# Minibinder mutations against a Mucilaginibacter humi protein

The target was the T9SS type A sorting domain-containing protein from Mucilaginibacter humi.

Target sequence: MYADNVVNNITANLISVYPNPVKSMLNLTVTPATTATANYKITITNTTGSLIKSSTSNNPTWQGDVSALSPGTYFIQVTNIISNTVTGKSTFIKM

Starting binder sequence: SNLQEPYASILKQLIQFVKIDPKMAKKFFKQFLKDNKDKEFDDETKRLIDELAKAIKEAEAANQ

All structures and binding effects here were computed, not measured, and would need confirming by experiment.

## Round 1: S9I

Binder Ser9, in helix 1, had no assignable contacts because the starting design could not be placed reliably on the target. Introducing S9I lowered the predicted affinity, and the mutation was dropped. The variant could not be placed either, leaving the loss unexplained.

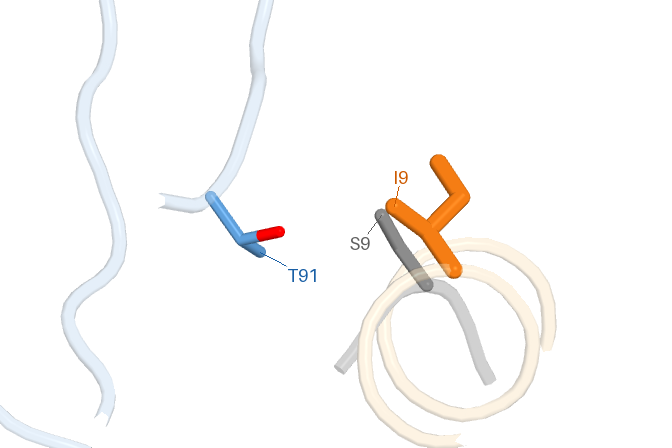
S9I near target Thr91, with the old side chain in gray, the new one in orange and the target in blue. Only one of the repeated predictions is pictured each time, with dashes for its possible hydrogen bonds; the text goes by what most predictions agree on, which may be fewer bonds.

## Round 2: F28A

F28A removed the ring of binder Phe28, a helix 2 residue with no known partners. The computed verdict was impaired binding, so phenylalanine stayed. There was still no dependable binding mode to suggest why.

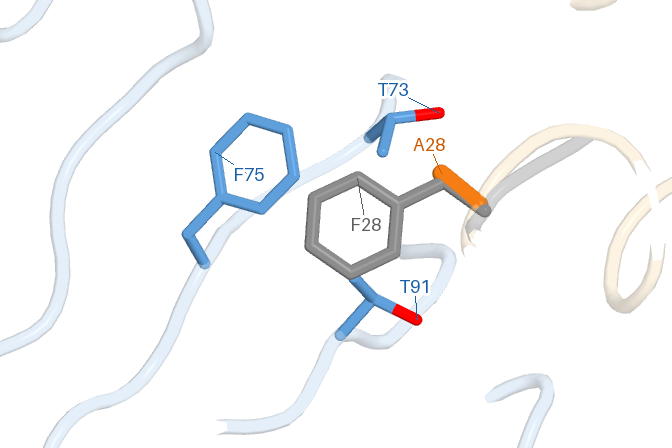
F28A with target Thr73, Phe75 and Thr91, the old binder overlaid on the new pose.

## Round 3: Q13N

Q13N shortened binder Gln13 in helix 1, whose contacts were likewise unknown. The predicted effect on binding was roughly neutral, and glutamine was retained. The shorter amide left the binder's placement uncertain.

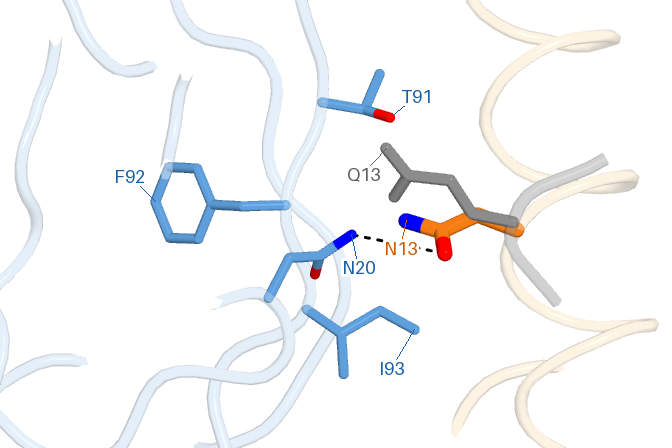
Q13N with target Asn20, Thr91, Phe92 and Ile93.

## Round 4: P6L, I10A, K12R, Q16R

This round replaced binder Pro6, Ile10, Lys12 and Gln16 in helix 1, none with established contacts. Following these mutations, the binder was predicted to bind far more strongly, and it became the current lead.

An interface could now be read. Binder Leu6 lay against target Phe75 and Lys89, and binder Ala10 against target Thr91, while neither new arginine made lasting contact. Removing proline may have steadied the helix, and a small alanine may have let it approach the target's strands, but no mutation was tested alone.

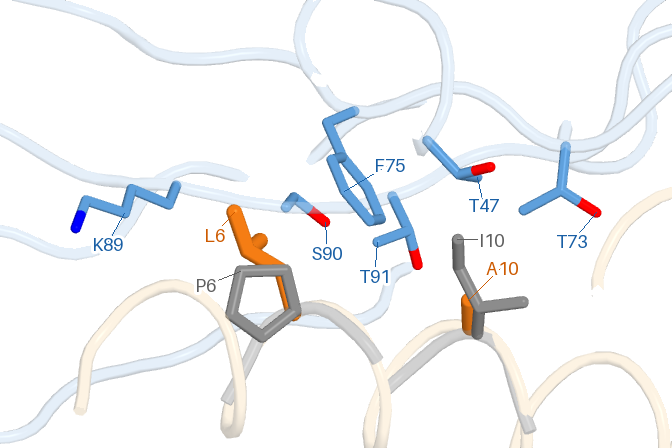
I10A and P6L with target Thr47, Thr73, Phe75, Lys89, Ser90 and Thr91.

## Round 5: N2D

Binder Asn2, early in helix 1, rested against target Lys89 and hydrogen-bonded to it. By the model's reckoning, the N2D variant was a stronger binder, and it took over as the current lead. Asp2 kept the packing and exchanged the hydrogen bond for a salt bridge, so pairing opposite charges probably accounted for the gain.

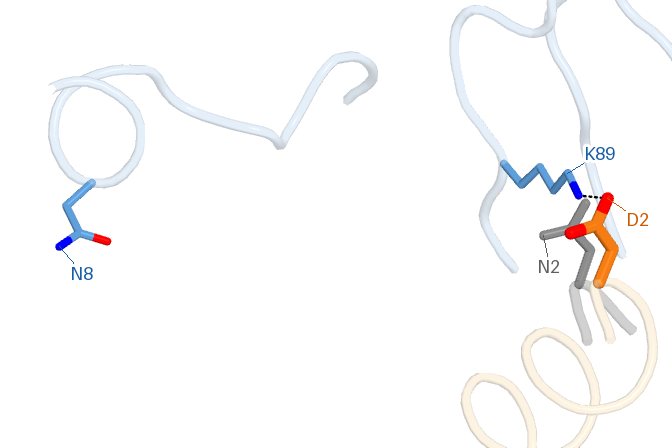
N2D with target Asn8 and Lys89.

## Round 6: A10E, F17L, F28L, D35E

In helix 1, binder Ala10 touched target Thr91, and binder Phe17 covered target Pro21, Ile93 and Met95. In helix 2, binder Phe28 met target Pro71, Gly72 and Ile93, and binder Asp35 met target Thr48.

Introducing the four mutations sharply lowered the predicted affinity, and they were discarded. The variant had no reliable placement. Glutamate may have crowded position 10, or the leucines may have covered less nonpolar surface, but these effects could not be separated.

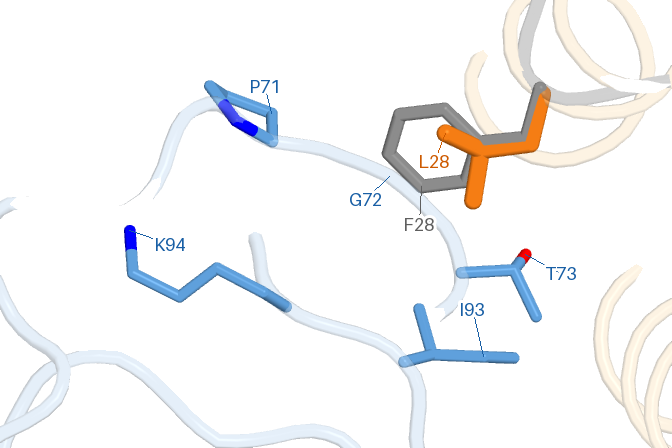
F28L with target Pro71, Gly72, Thr73, Ile93 and Lys94, the variant overlaid on the earlier pose.

## Round 7: D2Q, F28Y, F32H, K39R

Binder Asp2 paired with target Lys89, and binder Phe28 lay on target Pro71, Gly72 and Ile93. Binder Phe32 in helix 2 touched target Thr47, while binder Lys39, in a loop, grazed target Thr48.

With all four replaced, the computed verdict was severe impairment, and the current lead stood. No trustworthy binding mode remained. Losing the negative charge and making two aromatic contacts more polar were both plausible causes.

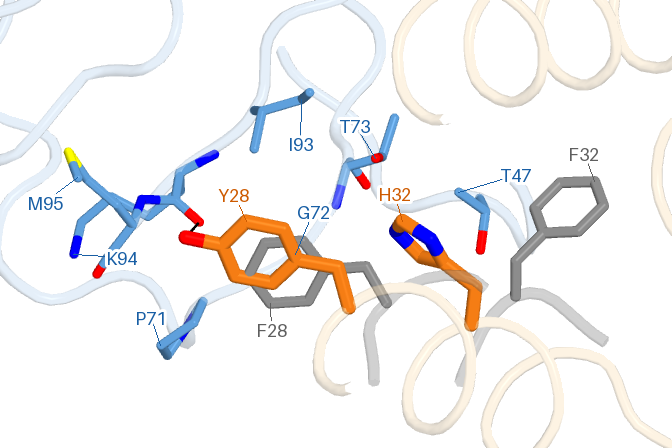
F28Y and F32H with target Thr47, Pro71, Gly72, Thr73, Ile93, Lys94 and Met95.

## Round 8: Y7D

Binder Tyr7 in helix 1 leaned on target Phe75. Y7D was evaluated as strongly unfavorable for predicted binding and was rejected. The variant could not be positioned with confidence, probably because a short, charged side chain was a poor substitute for a ring beside phenylalanine.

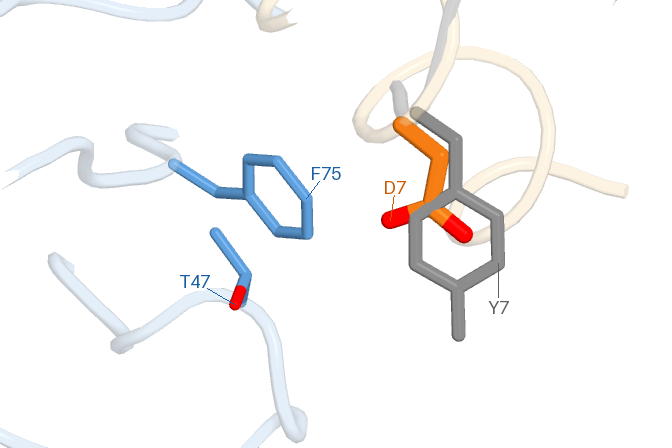
Y7D with target Thr47 and Phe75, the variant overlaid on the earlier pose.

## Round 9: F28I

Binder Phe28 contacted target Pro71, Gly72 and Ile93. Following F28I, the binder was expected to bind much more strongly, making it the current lead.

Ile28 kept target Pro71 and Gly72 and traded Ile93 for Thr73. Elsewhere, binder Leu6, Ala10 and Met24 gained contacts with target Thr91, Thr73 and Met95, respectively. The compact, beta-branched side chain apparently let both helices settle more closely onto the target.

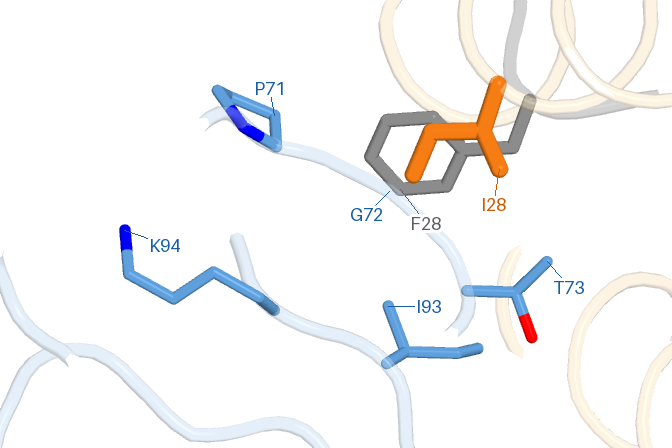
F28I with target Pro71, Gly72, Thr73, Ile93 and Lys94.

## Round 10: S9Q

Binder Ser9 now touched target Thr91 and hydrogen-bonded to it. The model rated the S9Q variant about as good a binder as the current lead, so serine stayed. Gln9 packed against and hydrogen-bonded to target Ser90 and Thr91, including the latter's backbone. The cost of ordering a longer side chain may have offset these additions.

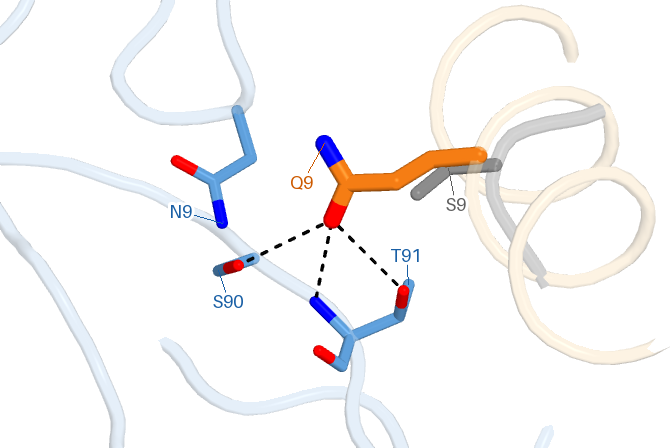
S9Q with target Asn9, Ser90 and Thr91.

## Round 11: L3W, L6F, L14F, D35M

In helix 1, binder Leu3 touched target Phe75, and binder Leu6 spanned target Phe75, Lys89, Ser90 and Thr91. Binder Leu14 and Asp35 met target Ile93 and Thr48, respectively. Introducing the four mutations greatly reduced the predicted affinity, and none was kept.

Trp3 reached target Phe75, Ile76, Gln77 and Lys89, and Met35 added target Asn46. New hydrogen bonds involving backbone atoms joined binder Asp2 to target Lys89 and binder Tyr7 to target Thr47. However, Phe6 held only target Lys89 and Ser90, and Phe14 merely brushed target Thr73 and Ile93. Binder Ser9 lost its hydrogen bond to target Thr91, binder Gln13 lost its bond to that residue's backbone, and binder Ala10 left target Thr73. The combined bulk probably displaced helix 1.

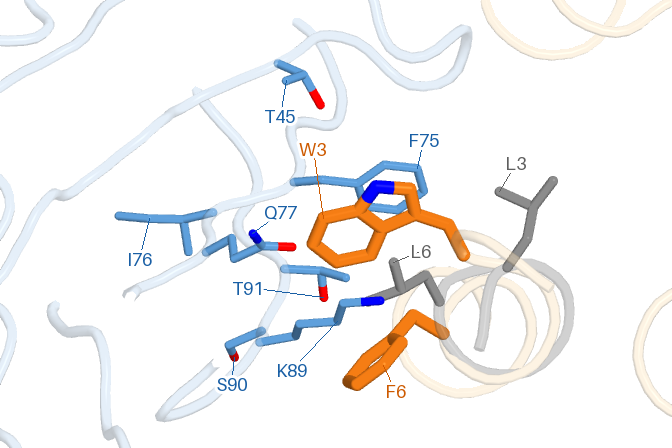
L6F and L3W with target Thr45, Phe75, Ile76, Gln77, Lys89, Ser90 and Thr91.

## Round 12: L3H, F32M, D35E, K39Y

Binder Leu3, Phe32 and Asp35 lay against target Phe75, Thr47 and Thr48, respectively, with binder Lys39 skimming Thr48. Once they were mutated, the computed verdict was a large impairment, and the current lead was unchanged.

His3 only grazed target Thr47 and Phe75, Met32 shifted to target Thr73, and Tyr39 found no steady partner. Glu35 kept target Thr48 and hydrogen-bonded to Thr47, while binder Asp2 gained packing against target Lys89. Binder Leu14 and Ile28 lost target Ile93 and Pro71, respectively. The lost nonpolar contacts likely outweighed the gains, though no single mutation could be blamed.

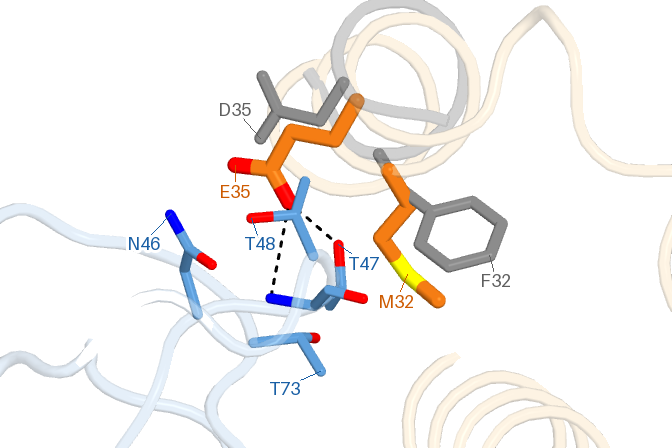
D35E and F32M with target Asn46, Thr47, Thr48 and Thr73.

## Round 13: N36K

Binder Asn36 in helix 2 hydrogen-bonded to target Thr47. N36K was evaluated, and the prediction was highly unfavorable, so asparagine remained. Lys36 lay against Thr47 and bonded to its backbone instead. A short, neutral amide may have suited this loop better, although the contacts did not explain so large a loss.

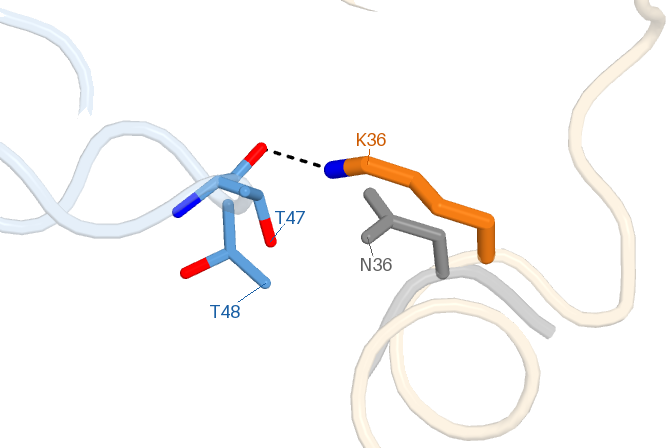
N36K with target Thr47 and Thr48.

## Round 14: I28L

Binder Ile28 sat on target Pro71, Gly72 and Thr73. Following I28L, modelled binding was far weaker, and the mutation was dropped. Leu28 touched only target Gly72, while binder Ala10 and Met24 lost target Thr73 and Met95, respectively. Since leucine and isoleucine are isomers, the position of the branch likely mattered.

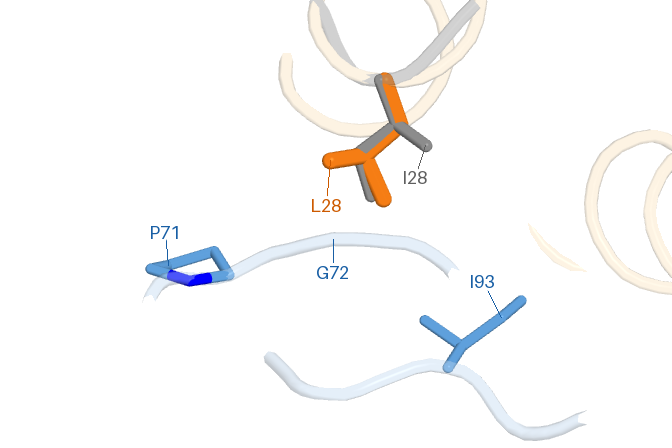
I28L with target Pro71, Gly72 and Ile93, the old binder overlaid on the new pose.

## Round 15: F32W

Binder Phe32 rested on target Thr47. By the model's reckoning, the F32W variant was a much weaker binder than the current lead, which was retained. Trp32 still met Thr47, but binder Ile28 lost target Thr73, suggesting that the larger ring disturbed its neighbor's fit.

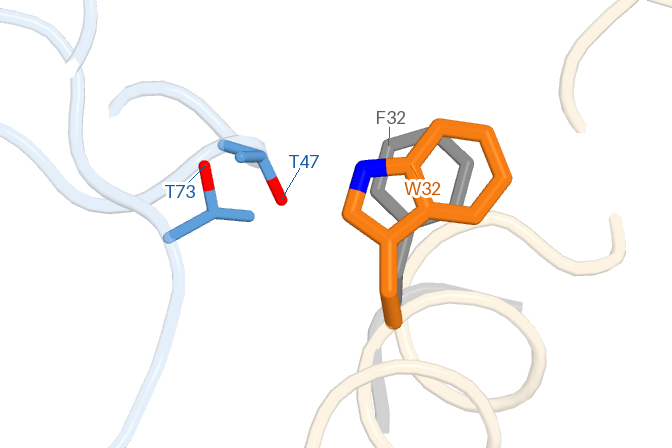
F32W with target Thr47 and Thr73.

## Round 16: K39R

Binder Lys39 made only glancing contact with target Thr48. Introducing K39R left the predicted affinity about the same, and it was not carried forward. Arg39 hydrogen-bonded to the backbone of Thr48, perhaps too peripheral an interaction to matter.

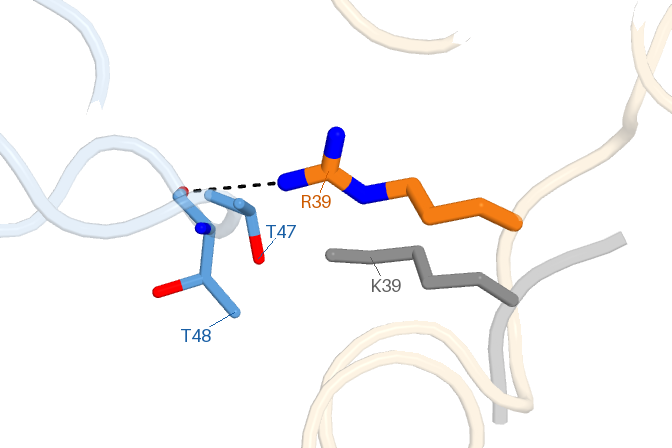
K39R with target Thr47 and Thr48.

## Round 17: I28A

I28A trimmed binder Ile28, which covered target Pro71, Gly72 and Thr73, to a methyl group. The computed verdict was greatly impaired binding, so isoleucine stayed. The variant lacked a reliable placement, presumably because alanine was too small to fill the site.

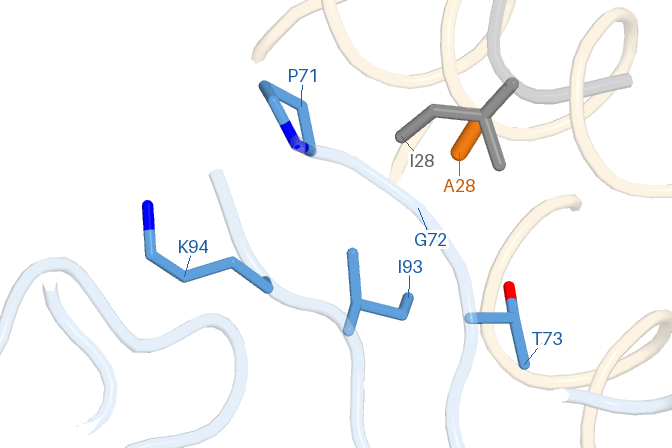
I28A with target Pro71, Gly72, Thr73, Ile93 and Lys94.

## The final design

The round 9 design was best overall, carrying N2D, P6L, I10A, K12R, Q16R and F28I. It had a confidently modelled interface and was predicted to bind far better than the starting design.

Final binder sequence: SDLQELYASALRQLIRFVKIDPKMAKKIFKQFLKDNKDKEFDDETKRLIDELAKAIKEAEAANQ

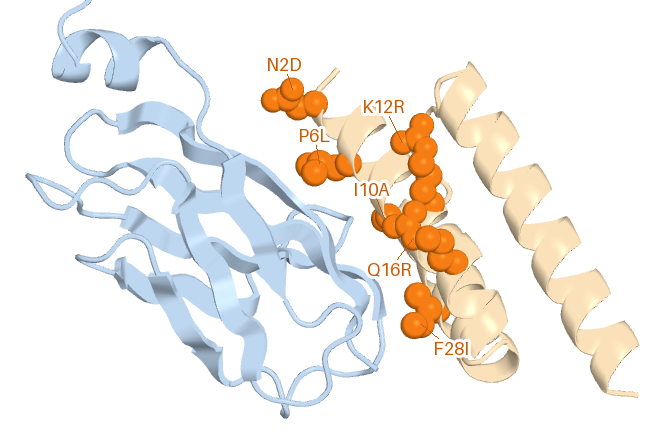
The final complex, with the target in pale blue, the binder in pale orange and side chains that differ from the start as orange spheres.

## What this target wants from a binder

Along binder helix 1, the predictions favored an acidic residue at position 2 for target Lys89, and Leu3, Leu6 and aromatic Tyr7 around target Phe75. The preferred design set small Ala10 and hydrogen-bonding Ser9 and Gln13 against target Thr91, with nonpolar Leu14 and Phe17 around target Ile93. Positions 3, 6, 10, 14 and 17 changed only in groups, so their individual preferences were less certain.

On binder helix 2, the clearest predicted preference was beta-branched isoleucine at position 28, against target Pro71, Gly72 and Thr73. Binder Met24 covered target Pro71 and Met95, while binder Phe32, Asp35 and Asn36 met the target's Thr47–Thr48 loop.

The predictions argued against aspartate at binder position 7, phenylalanine, leucine or alanine at 28, tryptophan at 32, lysine at 36, and the combination that enlarged several helix 1 leucines. Extra hydrogen bonds at positions 9 and 39 brought no clear benefit, suggesting that a close fit of both helices mattered more than added contacts.